Student: What surface of the target does this binder cover?

Tutor: A mostly helical face of bacterial Fumarase D, together with some adjoining loop residues. Charged side chains mingle there with leucines and other nonpolar groups. The structures and binding effects we discuss are all computed predictions, not laboratory measurements.

Student: Here is the target sequence: MDYEEMAQMRYQEMCRIVGDVVFAMVAEGHETKRVAIADVIRTELAKGLEKWDEDQLQCMELAVKLLEE

And here is the starting binder, a nanobody: QVQLVESGGALVQPGGSLRLSCAASGRTISNFSMRWYRQAPGKEREWVAYIFYSGRTMAYEDSVKGRFTISRDDARNTVYLQMNSLKPEDTAVYYCAARDILDPSGKLYWGQGTQVTVSS

I'm numbering sequentially along each chain, without an antibody scheme. Is there any binding benefit from R56D?

Tutor: Yes, a predicted benefit. In the binder's CDR2 loop, Arg56 forms a salt bridge with target Glu68 but sits near another positive charge, target Arg42. Asp56 gives up that bridge and pairs with Arg42, resting against it. Turning repulsion into attraction probably outweighs the loss. This mutant becomes the working design.

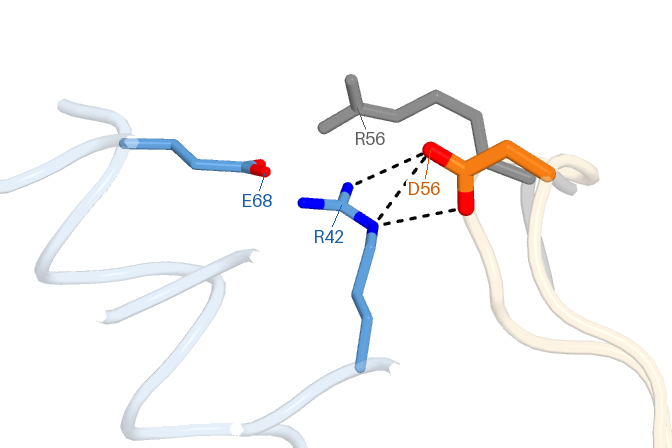
R56D near target Arg42 and Glu68, with the old side chain in gray, the new one in orange and target residues in blue. These views use one predicted model apiece and draw its polar contacts as dashes; a bond that most other predictions lack is treated as absent in the text.

Student: Is F52L something I'd regret ordering, binding-wise?

Tutor: No, it is predicted to improve binding. Phe52 in CDR2 lies against target Leu45, Glu61 and Val64. Leucine lets go of Val64 but keeps the others, while binder Thr57 reaches target Arg42, and binder Pro104 and Ser105 regain target Met6. A less bulky hydrophobic side chain may let the surrounding interface settle. Leu52 joins Asp56 in the working design.

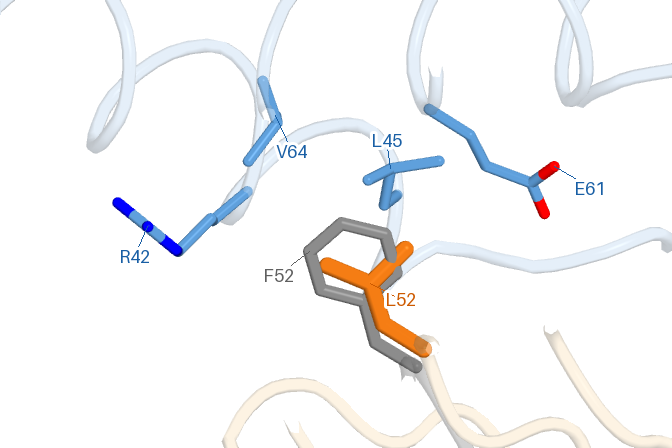
F52L with target Arg42, Leu45, Glu61 and Val64.

Student: Does I101D impair binding to the target?

Tutor: Yes, modelled binding is severely impaired. Ile101 in CDR3 leans on target Glu61 and Lys65, whose side chains offer nonpolar stems beneath their charged tips. Aspartate loses Lys65 and brings a negative charge up to Glu61, so repulsion is a likely cause. The working design keeps isoleucine.

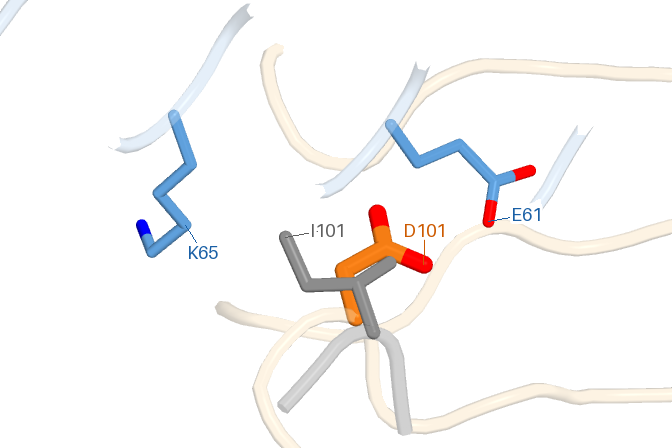
I101D beside target Glu61 and Lys65.

Student: How would you classify the effect of S33Y on affinity: enhancing, neutral or detrimental?

Tutor: Strongly detrimental, by prediction. Ser33 in CDR1 hydrogen-bonds to target Glu61. With tyrosine there, the binder cannot be placed reliably on the target, so the new contacts are unknown. Perhaps the ring is too large for a spot that suits a short hydroxyl. Serine stays.

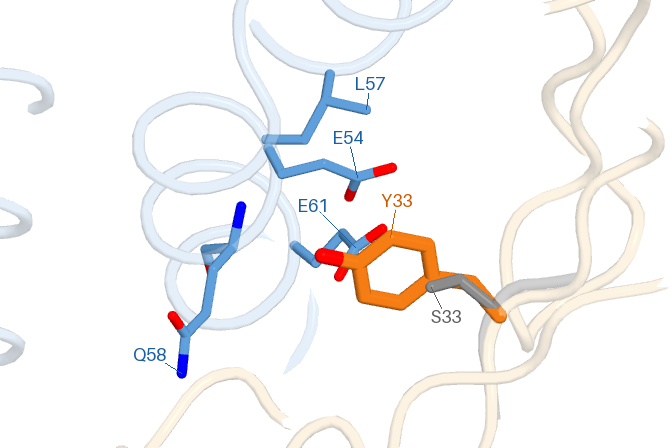
S33Y laid onto the earlier design's pose, with target Glu54, Leu57, Gln58 and Glu61.

Student: What happens to binding if we go with S33R?

Tutor: It is expected to get much weaker. Arginine might seem a natural partner for target Glu61, but replacing serine's hydrogen bond this way yields no trustworthy complex. Taken with tyrosine, that suggests room matters more here than complementary charge. The edit is dropped.

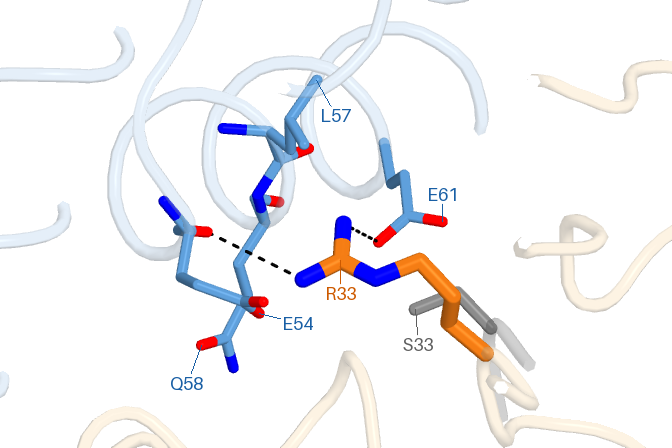
S33R with target Glu54, Leu57, Gln58 and Glu61.

Student: How would you characterise the effect of T57F on binding?

Tutor: Very unfavourable: predicted binding suffers badly. Thr57 in CDR2 touches target Arg42, Leu45 and Ala46, and so does phenylalanine. Elsewhere, binder Trp47 leaves target Gly48 and Glu50 and meets target Trp52, while binder Arg35 loses its packing against target Glu54. The ring may be levering the binder into a poorer position. We keep threonine.

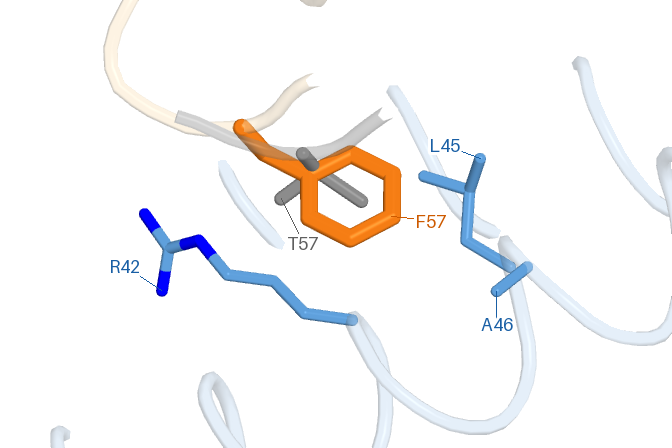
T57F against target Arg42, Leu45 and Ala46.

Student: Any binding benefit from D103Y?

Tutor: None. It's a predicted liability. Asp103 in CDR3 hydrogen-bonds to target Gln58 through its backbone, which tyrosine also does. However, binder Trp47, Tyr50 and Thr57 each lose some packing, and binder Arg99 comes close to the similarly charged target Arg10. The harm appears indirect, and Asp103 remains.

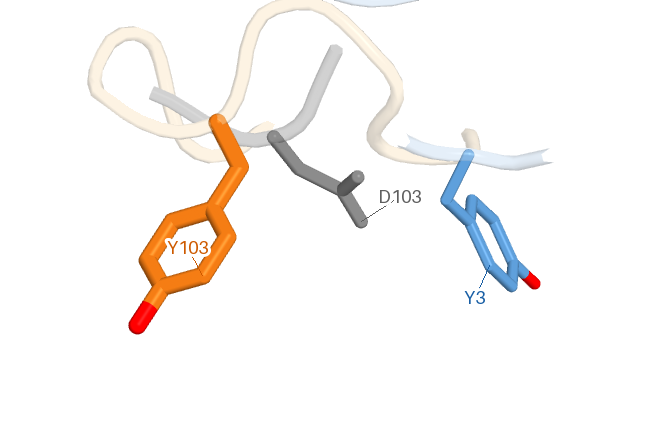
D103Y with target Tyr3.

Student: Would I regret ordering R99H?

Tutor: No, computed binding improves greatly. Arg99 in CDR3 forms salt bridges with target Glu54 and Glu61, bonds to the Glu54 backbone and rests on target Gln58. Histidine keeps only the Gln58 packing. The backbone hydrogen bond to Gln58 passes from binder Asp103 to Gly106, and binder Tyr37 loses its bond to Glu54.

Those contacts don't explain so large a gain, though a compact side chain may let CDR3 sit more comfortably. The working design now carries Leu52, Asp56 and His99.

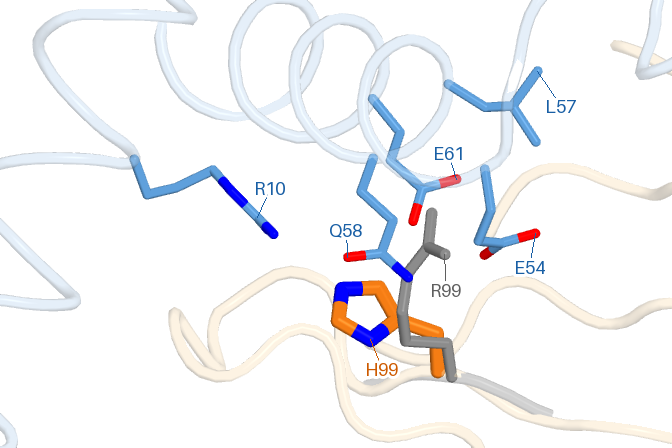
R99H among target Arg10, Glu54, Leu57, Gln58 and Glu61.

Student: Does Y50S impair binding?

Tutor: Yes, predicted binding is impaired. Tyr50 in CDR2 lies against target Leu57 and hydrogen-bonds to target Glu61. Serine makes no consistent contact with the target, and binder Ile101 also slips off that glutamate. A hydroxyl apparently helps here only with a side chain long enough to deliver it. Tyrosine is retained.

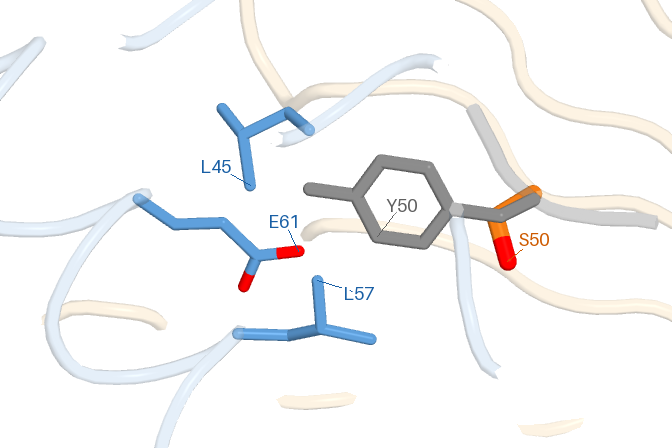
Y50S with target Leu45, Leu57 and Glu61.

Student: With His99 in place, is I101D enhancing, neutral or detrimental?

Tutor: Strongly detrimental to predicted affinity. This time aspartate touches both of isoleucine's partners, target Glu61 and Lys65, but it still sets like charges side by side. Binder Ser33 also loses its hydrogen bond to that glutamate. A large penalty in both backgrounds supports repulsion as the cause, and Ile101 stays.

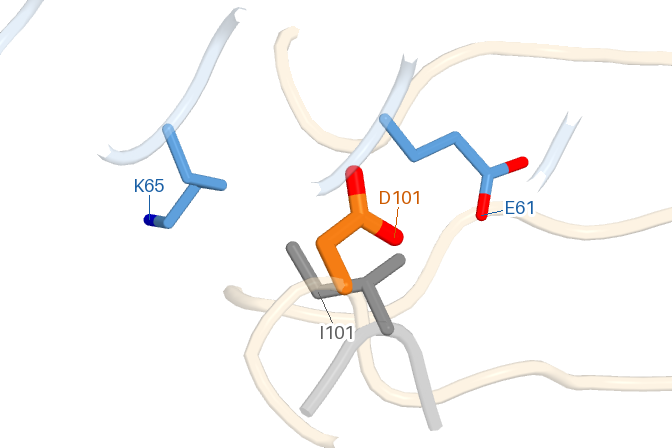
I101D with target Glu61 and Lys65.

Student: What happens to binding with L52V?

Tutor: It gets far weaker in the prediction. Binder Leu52 spans target Leu45 and Glu61, whereas the shorter valine reaches only Glu61. Binder Tyr50 switches its hydrogen bond from that glutamate to the Leu45 backbone, and binder Tyr53 loses its bond to target Glu68. Since leucine outperforms both phenylalanine and valine, the site seems to favour an intermediate size. We keep leucine.

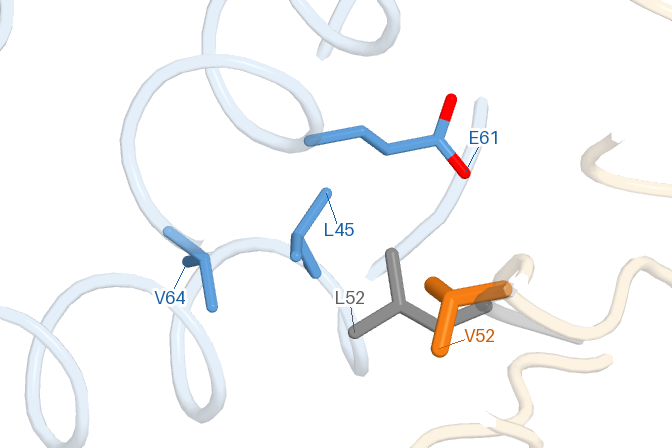
L52V beside target Leu45, Glu61 and Val64.

Student: Can you characterise the effect of Y53T?

Tutor: Unfavourable: modelled binding suffers greatly. Tyr53 in CDR2 lies along target Lys65 and hydrogen-bonds to target Glu68. Threonine does neither, making a backbone hydrogen bond to target Glu61 instead. That glutamate meanwhile loses its salt bridge with binder Arg35 and its bond with binder Tyr50. Threonine probably lacks the necessary reach and flat surface, so the edit is left out.

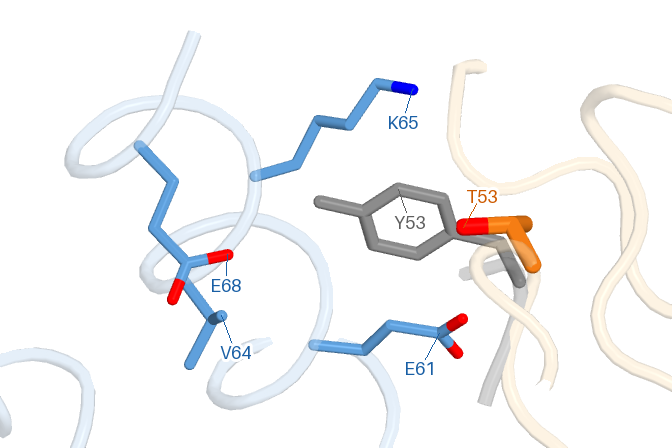
Y53T with target Glu61, Val64, Lys65 and Glu68.

Student: Does I101H bring any binding benefit?

Tutor: None; it is predicted to be a liability. Histidine keeps isoleucine's contact with target Lys65 but loses target Glu61, and binder Tyr53 no longer bonds to target Glu68. Histidine brings no negative charge, so repulsion is unlikely to be the whole story at this position. Isoleucine's nonpolar shape seems useful in itself, and it stays.

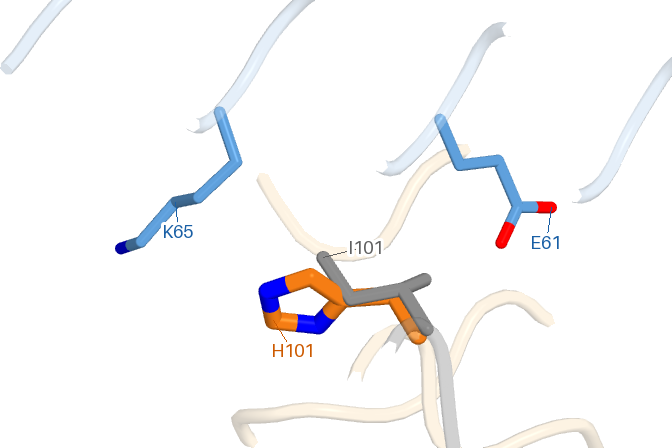
I101H beside target Glu61 and Lys65.

Student: Is P104Y an order I'd regret?

Tutor: Not really; predicted binding is about the same. Pro104 in CDR3 sits on target Tyr3, Met6 and Ala7. Tyrosine keeps Tyr3 and Ala7, trades Met6 for target Arg10 and Leu62, and adds a backbone hydrogen bond to Tyr3. The wider contact may just offset the loss of proline's rigidity. The working design keeps proline.

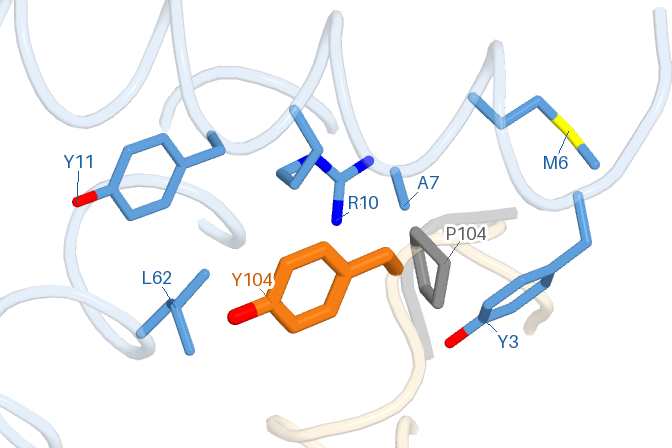
P104Y among target Tyr3, Met6, Ala7, Arg10, Tyr11 and Leu62.

Student: Does Y53N impair binding?

Tutor: Yes, binding is expected to be severely impaired. The edit removes the ring that meets target Lys65 and the hydroxyl that reaches target Glu68. No dependable arrangement of the complex emerges, so I can't say what asparagine touches. As with threonine, a small polar residue seems a poor substitute. Tyr53 remains.

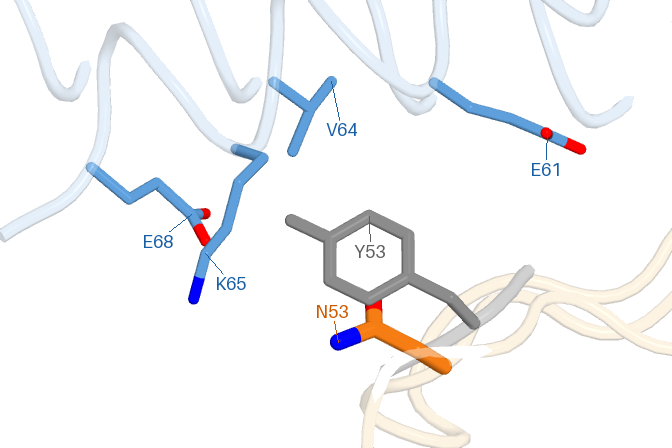
Y53N with target Glu61, Val64, Lys65 and Glu68.

Student: Would you class A59Y as enhancing, neutral or detrimental?

Tutor: Detrimental, with a large computed loss. Ala59 in CDR2 touches just target Ala46. Tyrosine adds target Gly48 and Leu57, but the binder's framework residue Trp47 comes away from target Gly48 and Glu50, and binder Thr57 leaves target Arg42. The ring seems to gain its contacts at its neighbours' expense. We keep alanine.

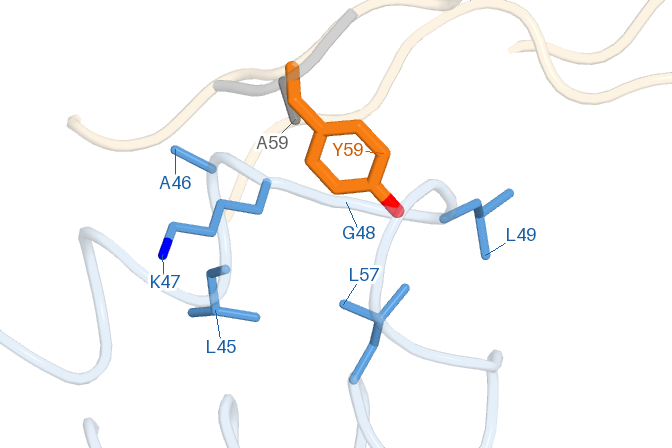
A59Y with target Leu45, Ala46, Lys47, Gly48, Leu49 and Leu57.

Student: And what happens if we go with A59W?

Tutor: Predicted binding gets weaker, though less sharply than with tyrosine. Tryptophan keeps target Ala46, extends to target Lys47 and Gly48, and hydrogen-bonds to the Lys47 backbone. Again binder Trp47 loses target Glu50 and binder Thr57 loses target Arg42. The new bond may soften the cost of crowding, but alanine stays.

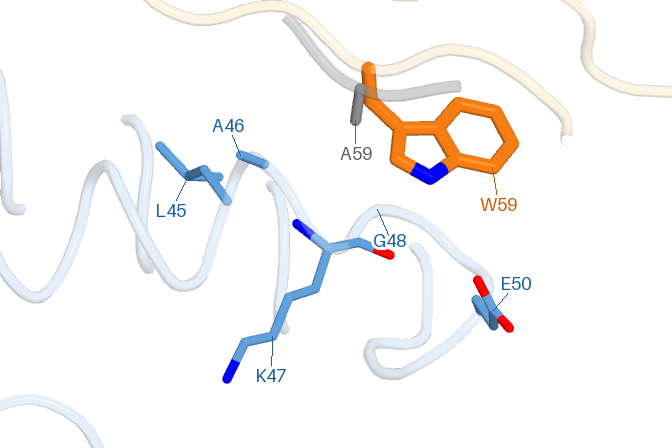
A59W with target Leu45, Ala46, Lys47, Gly48 and Glu50.

Student: How would you characterise S33Y on the current working design?

Tutor: Very unfavourable: predicted binding suffers heavily. Binder Ser33 still bonds to target Glu61 in this background, and with tyrosine the binder's placement is again uncertain. Shortening binder residue 99 apparently doesn't make room for a ring here, so serine is kept.

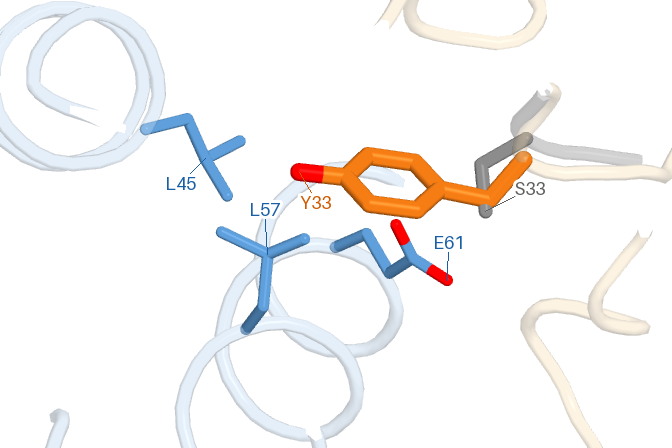
S33Y laid onto the earlier design's pose, with target Leu45, Leu57 and Glu61.

Student: Which design comes out best overall?

Tutor: The one combining F52L, R56D and R99H, which is predicted to bind far better than the start and has a confidently modelled interface.

Its sequence is: QVQLVESGGALVQPGGSLRLSCAASGRTISNFSMRWYRQAPGKEREWVAYILYSGDTMAYEDSVKGRFTISRDDARNTVYLQMNSLKPEDTAVYYCAAHDILDPSGKLYWGQGTQVTVSS

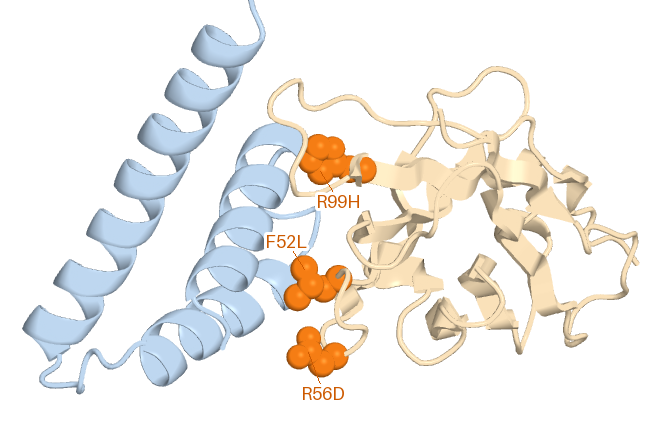
The whole final complex, with the target in pale blue, the binder in pale orange and the side chains that differ from the start as orange spheres.

Student: So what does this target want from a binder?

Tutor: The predictions favour a close fit around target Glu61. The binder supplies hydrogen bonds from a small Ser33 and a long Tyr50, a salt bridge from Arg35, and nonpolar packing from Leu52 and Ile101. Leucine also reaches target Leu45 without an aromatic ring's bulk.

Around that centre, they favour binder Tyr53 to span target Lys65 and Glu68, an acidic Asp56 facing target Arg42, and histidine over arginine at binder position 99, against target Gln58. Binder positions 57 and 59 do best small, probably so that binder Trp47 can stay on the target loop from Gly48 to Glu50. Binder position 104 accepts proline or tyrosine.

They argue against large side chains at binder positions 33, 57 and 59, shorter ones at 50, 52 and 53, tyrosine at 103, and polar replacements at 101, especially an acid. On this surface, matching size and charge does more for predicted binding than adding contacts.